Interviewer: The target is the S1 motif domain of small ribosomal subunit protein bS1 from Staphylococcus aureus: GDKVTGEVQQVEDKQVVVHINGGKFNGIIPISQLSTHHIDSPSEVVKEGDEVEAYVTKVEFDEENETGAYILSRR

The starting binder is a nanobody, numbered sequentially along its chain: QLQLVESGGGLVQAGGSMRLSCAASGSVEDYLMGWHRQAPGKQRELVAAIIDDYTSYDDSVKGRFTISRDNTKNTVYLQMNSLKVEDTAVYYCARSNGRKAAKVYWGQGTQVTVSS

Computed backbone of the complex, before any changes:
């Protein structure tokens, strides 16, 4: 996957929403992909406004929110 | 309003191949495009998705299906190889607009029937 940079927009219970620089779609970093060690919450390693660097692993539709996302990893 | 029209479905024997096409009335470039399917009595499920050079596939079709697009023709394809009876479904093309104008557009679907 390619490397992208962005800003953390929202820290949720099981994932982090990232505004990808120059992108039409946000990125999502699942909690399992935020850190190489176990964490119980994304807020242990990131906060809103943080600049992050991550790799694109796949893309998905989000039918519930009528949008889509890059799925990202920091691992 | 964007329209998506699927074609290329039909009856095929197990082990066979088929290519689906999705003609869009607008751009497919820079959008998340995808193929979903819905078998009788089941929920609609994502089969394959593409944006830019990134693709993703449901595990049940990896290695057998390939999503691609032709930006100059505003068309998305699904090449389906090694078809199985469980691939029988109505296949839908979809486009996601992105975060600012969140909306997923759906085609009307094309039936794929795989006979043993």
């Amino acid at each position: 996957g390619d490397k992208v940079t962005g800003e953390v927009q929202q820290v949720e219970d099981k994932q982090v929403v990232v505004h990808i620089n120059g992108g039409k779609f946000n990125g999502i970093i699942p909690i399992s992909q935020l850190s190489t060690h176990h964490i119980d919450s994304p807020s242990e390693v990131v906060k809103e406004g943080d600049e992050v660097e991550a790799y694109v692993t796949k893309v998905e539709f989000d039918e519930e929110n009528e949008t889509g996302a890059y799925i990202l990893s920091r691992r | 309003q964007l329209q998506l029209v699927e074609s290329g479905g039909g009856l095929v024997q197990a082990g066979g191949s088929m290519r689906l096409s999705c003609a869009a009335s607008g751009s497919v470039e820079d959008y998340l495009m995808g193929w979903h399917r819905q078998a009788p009595g089941k929920q609609r499920e994502l089969v394959a998705a593409i944006i830019d050079d990134y693709t993703s596939y449901d595990d049940s079709v990896k290695g057998r299906f390939t999503i691609s697009r032709d930006n100059t023709k505003n068309t998305v394809y699904l090449q389906m190889n090694s078809l199985k009876v469980e691939d029988t479904a109505v296949y839908y093309c979809a486009r996601s607009n992105g975060r600012k104008a969140a909306k997923v557009y759906w085609g009307q679907g094309t039936q794929v029937t795989v006979s043993s």

All structures and changes in binding here are computed predictions, unconfirmed by measurement.

The first mutant carries Y31→H in CDR1 and I51→V in CDR2. Y31 grazes target K24 and F25, while I51 rests on target F25, V59 and Y70. Does it lose or gain affinity?

Designer: Neither, by prediction, so the starting design remains the parent, the one we build on. H31 grazes only target K24. V51 keeps all of isoleucine's partners, which may explain why the smaller side chain is tolerated.

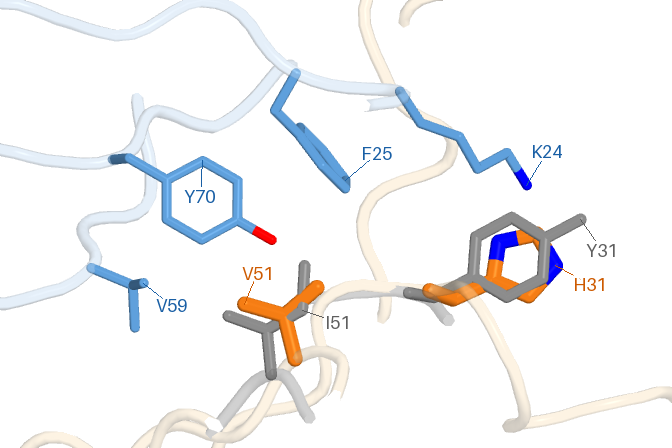
I51→V and Y31→H by target K24, F25, V59 and Y70, with old side chains gray, new ones orange and target residues blue. Here and below, any dashes link polar atoms that lie close in one sampled model; only those that persist from model to model count as bonds in the text.

Interviewer: Next are Y54→V in CDR2 and G98→L in CDR3. Y54 hydrogen-bonds to target D2 and lies against V56 and Y70; G98 skims target K24, F25 and T67. Would this mutant bind less well than the parent?

Designer: Yes, far less well in the prediction. It has no reliable pose, so contacts can't apportion the blame.

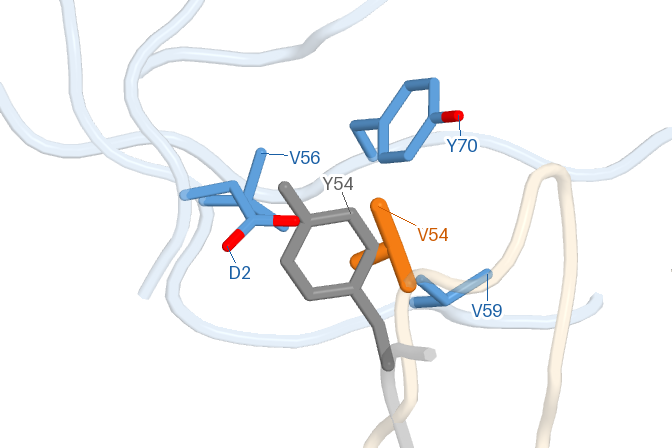
Y54→V by target D2, V56, V59 and Y70.

Interviewer: G98→L now comes with R99→E. In CDR3, R99 hydrogen-bonds to target H19 and the backbone of G23 and K24. Would the complex be more or less stable?

Designer: Less stable, as modelled, with an uncertain pose. Glutamate can't donate arginine's side-chain hydrogen bonds, and leucine may restrict the loop, so either could contribute.

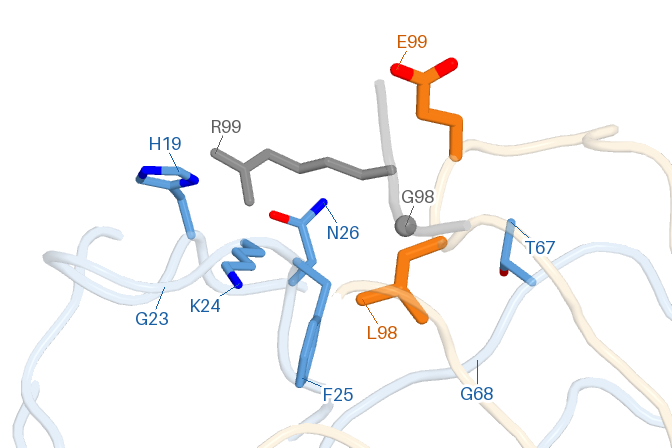
R99→E and G98→L by target H19, G23, K24, F25 and T67.

Interviewer: What happens to binding with N97→K and R99→L? They replace that same arginine and a CDR3 asparagine that brushes target K24 and F25.

Designer: Predicted binding deteriorates sharply, and the binder can't be placed with confidence. Losing arginine's hydrogen bonds is a plausible cause, though the new lysine could also matter.

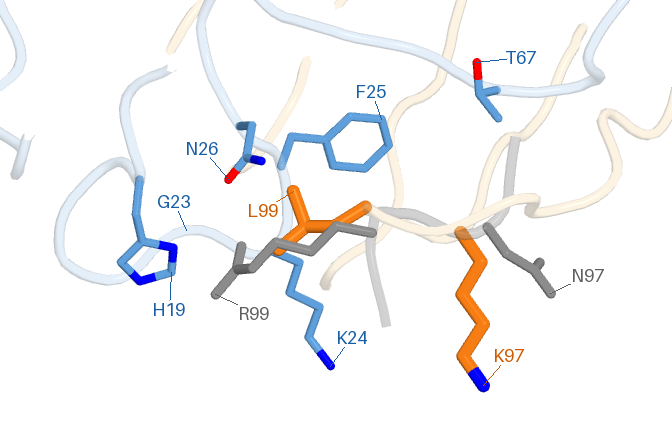
R99→L and N97→K by target H19, G23, K24 and F25.

Interviewer: Take Y31→V with S96→F. Y31 makes only glancing contact, but S96 in CDR3 sits against target F25 and F61 and hydrogen-bonds to the G68 backbone. Is affinity lost or gained?

Designer: A great deal of predicted affinity is lost. No trustworthy pose emerges, but I suspect phenylalanine is too large for serine's space.

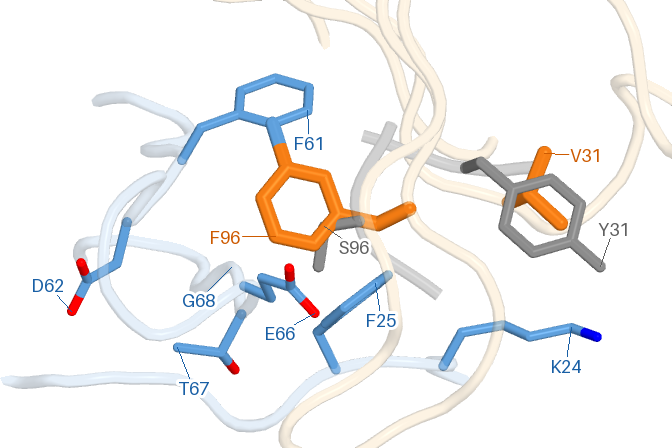
S96→F and Y31→V by target K24, F25, F61 and G68.

Interviewer: S56 in CDR2 lies against target K58. Would S56→L bind less well than the parent?

Designer: Yes, it's expected to bind less well. Its contacts are unresolved, though this single mutation suggests the site prefers something small or polar.

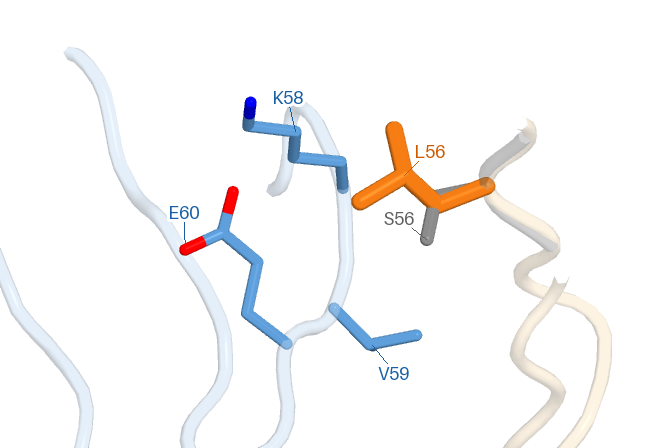
S56→L laid onto the parent's pose, by target K58, V59 and E60.

Interviewer: Suppose S96→A removes the hydroxyl near target G68, and G98→L replaces the glycine skimming target K24, F25 and T67. Is the complex more or less stable?

Designer: Less stable by computation, with no dependable pose. Every mutant containing G98→L fares worse, so the loop may need glycine's flexibility, but that mutation never appears alone.

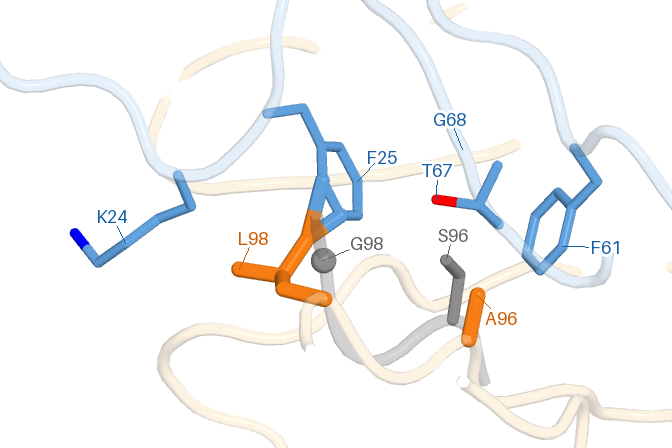
S96→A and G98→L by target K24, F25, F61, T67 and G68.

Interviewer: What happens with Y31→L and I51→L, replacing the tyrosine beside target K24 and F25 and the isoleucine on target F25, V59 and Y70?

Designer: Predicted binding improves, and this becomes the parent. Both leucines keep the old partners, while binder S96 loses its contact with target F25 and its bond to G68. Leucine may fit the hydrophobic surface better, but the contacts don't explain the gain or single out either mutation.

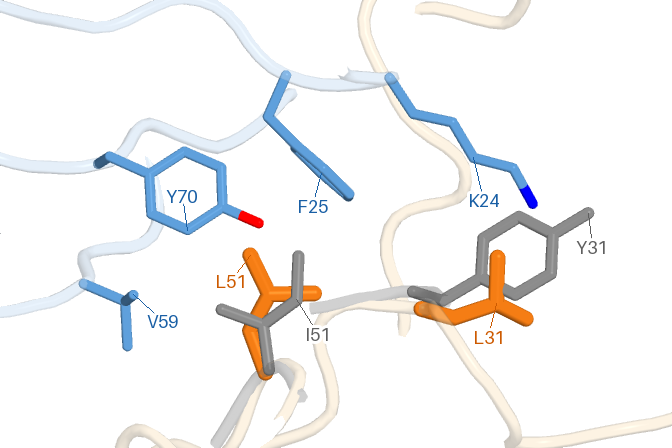
I51→L and Y31→L by target K24, F25, V59 and Y70.

Interviewer: Now Y54→V comes alone, replacing the tyrosine that bonds to target D2 and leans on V56 and Y70. Does it lose or gain affinity?

Designer: It loses predicted affinity. V54 meets target V56, K58 and V59, and binder R99 picks up target F25. That apparently doesn't repay the lost hydrogen bonding and aromatic packing.

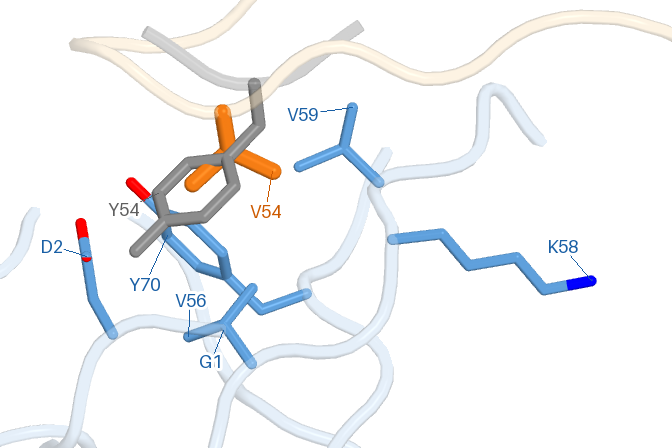
Y54→V by target D2, V56, K58, V59 and Y70.

Interviewer: D30 in CDR1 just reaches target K24 and F25, while R99 bonds to target H19 and the backbone from G23 to F25. Would D30→R with R99→D bind less well?

Designer: Yes, the prediction is weaker binding. R30 only brushes target F25, and D99 only K24 and T67. Aspartate seems too short, and chemically unsuited, to keep arginine's network, although R30 may share the blame.

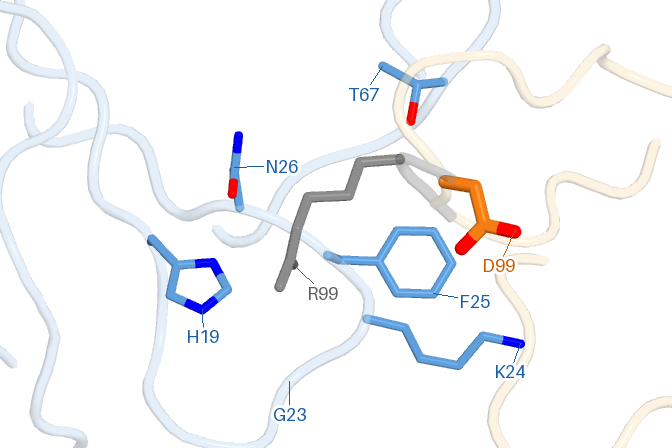
R99→D by target H19, G23, K24, F25 and T67.

Interviewer: In this parent, S96 rests against target T67. With S96→A alone, would the complex be more or less stable?

Designer: More stable, as modelled, so it's carried forward. A96 contacts target F61 as well as T67, and binder N97 gains a backbone hydrogen bond to T67. With serine's bond to target G68 already gone, a methyl probably suits this spot beside an aromatic ring better.

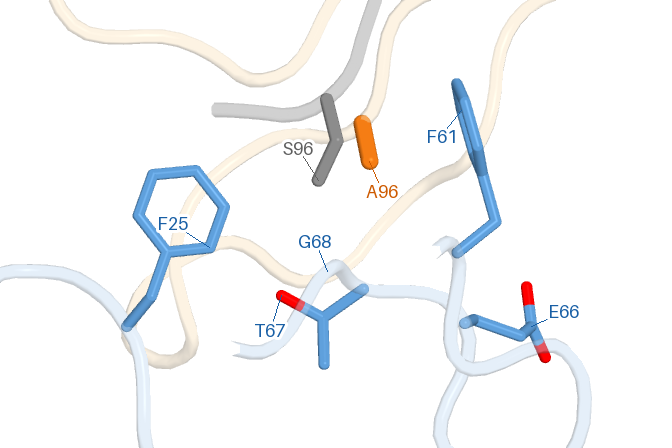
S96→A by target F25, F61, T67 and G68.

Interviewer: G34 in CDR1 makes slight contact with target F61. What happens to binding with G34→E?

Designer: Computed binding deteriorates severely. The pose is uncertain, but a charged side chain probably has neither room nor a partner beside that ring.

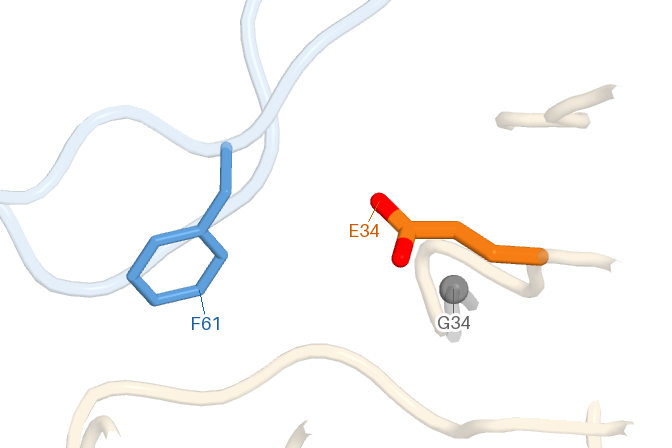
G34→E by target F61.

Interviewer: Next are L32→T and A102→Y. L32 in CDR1 nestles among target F25, V59, F61 and G68; A102 in CDR3 skims target N65, E66 and T67. Is affinity lost or gained?

Designer: The predicted loss is large, with no convincing pose. Threonine may cover the hydrophobic patch poorly, or tyrosine may crowd its neighbours.

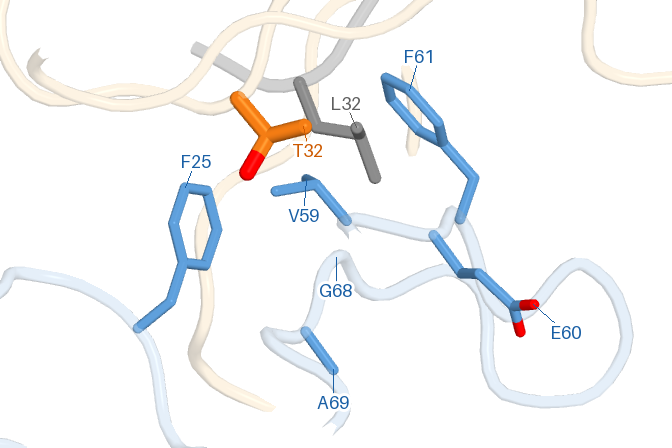
L32→T by target F25, V59, F61 and G68.

Interviewer: Y54→V returns with R99→Y, replacing the residues that bond to target D2 and to target H19 and the G23 to F25 backbone. Would this bind less well than the parent?

Designer: No, it's predicted to bind better, and both mutations enter the parent. Y99 keeps hydrogen bonds to target H19 and the K24 backbone, and lies against H19, K24, F25 and N26. V54 again meets target V56, K58 and V59. Since Y54→V alone hurts an earlier parent, tyrosine's broad packing is the likelier source of the gain.

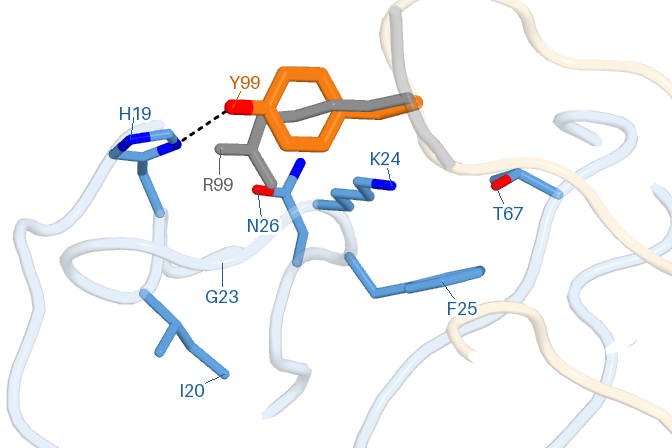
R99→Y by target H19, K24, F25 and N26.

Interviewer: D30 grazes target K24 and F25, and R95 in CDR3 grazes target F61. Would D30→W with R95→L make the complex more or less stable?

Designer: About equally stable by prediction, so the parent stays. W30 settles on target K24, L95 still hardly reaches target F61, and binder V54 adds target Y70. The extra contact brings no evident benefit, unless the mutations offset each other.

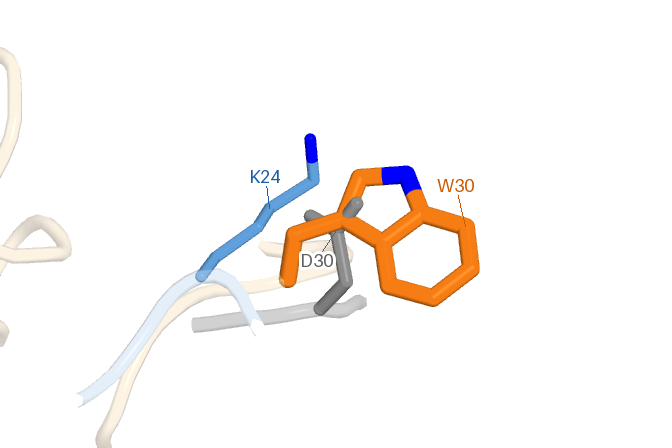
D30→W by target K24.

Interviewer: What happens with L32→F and Y99→F? L32 sits among target F25, V59, F61 and G68, and Y99 hydrogen-bonds to target H19.

Designer: Modelled binding deteriorates greatly. F32 keeps those partners and adds target E60. F99 keeps its packing and backbone bond but loses the hydrogen bond to target H19. The missing hydroxyl, crowding at binder position 32, or both could be responsible.

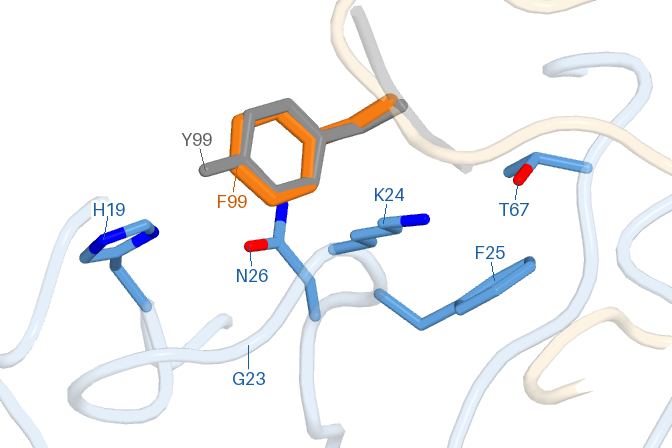
Y99→F by target H19, K24, F25 and N26.

Interviewer: Which design is best overall?

Designer: The one carrying Y31→L, I51→L, Y54→V, S96→A and R99→Y. It's predicted to bind far better than the start, with moderate confidence in its interface. Its sequence is: QLQLVESGGGLVQAGGSMRLSCAASGSVEDLLMGWHRQAPGKQRELVAAILDDVTSYDDSVKGRFTISRDNTKNTVYLQMNSLKVEDTAVYYCARANGYKAAKVYWGQGTQVTVSS

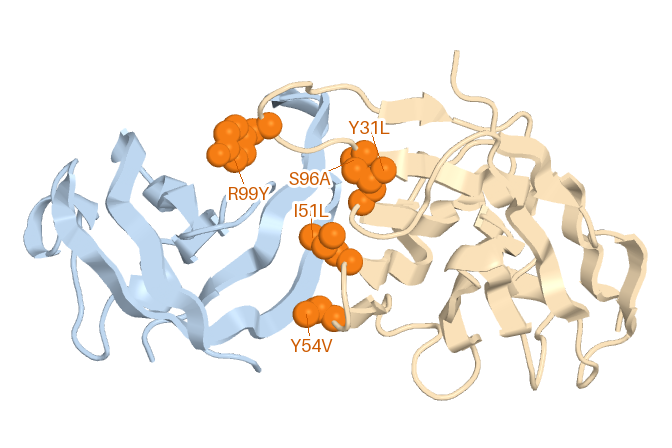
The final complex, with the target pale blue, the binder pale orange and side chains that differ from the start as orange spheres.

Interviewer: What does this target want from a binder?

Designer: The predictions favor hydrophobic cover for target F25, V59, F61 and Y70. Binder L32 and L51 supply much of it, while H36, L46, A94, A96 and V104 surround the target's F61. Small residues suit that ring's neighbourhood: glycine at binder position 34 and alanine at 96.

They also favor a long or aromatic side chain at binder position 99 that can hydrogen-bond to target H19, with tyrosine apparently ahead of arginine. Further hydrogen bonds link binder D52, S56, N97 and K103 to target Y70, V59, T67 and E66, respectively.

In the binder, they disfavor glutamate at 34, leucine at 56, and valine at 54 as a lone change. Paired mutations suggest, less firmly, avoiding bulk at 96, leucine at 98, threonine or phenylalanine at 32, and acidic or purely hydrophobic residues at 99.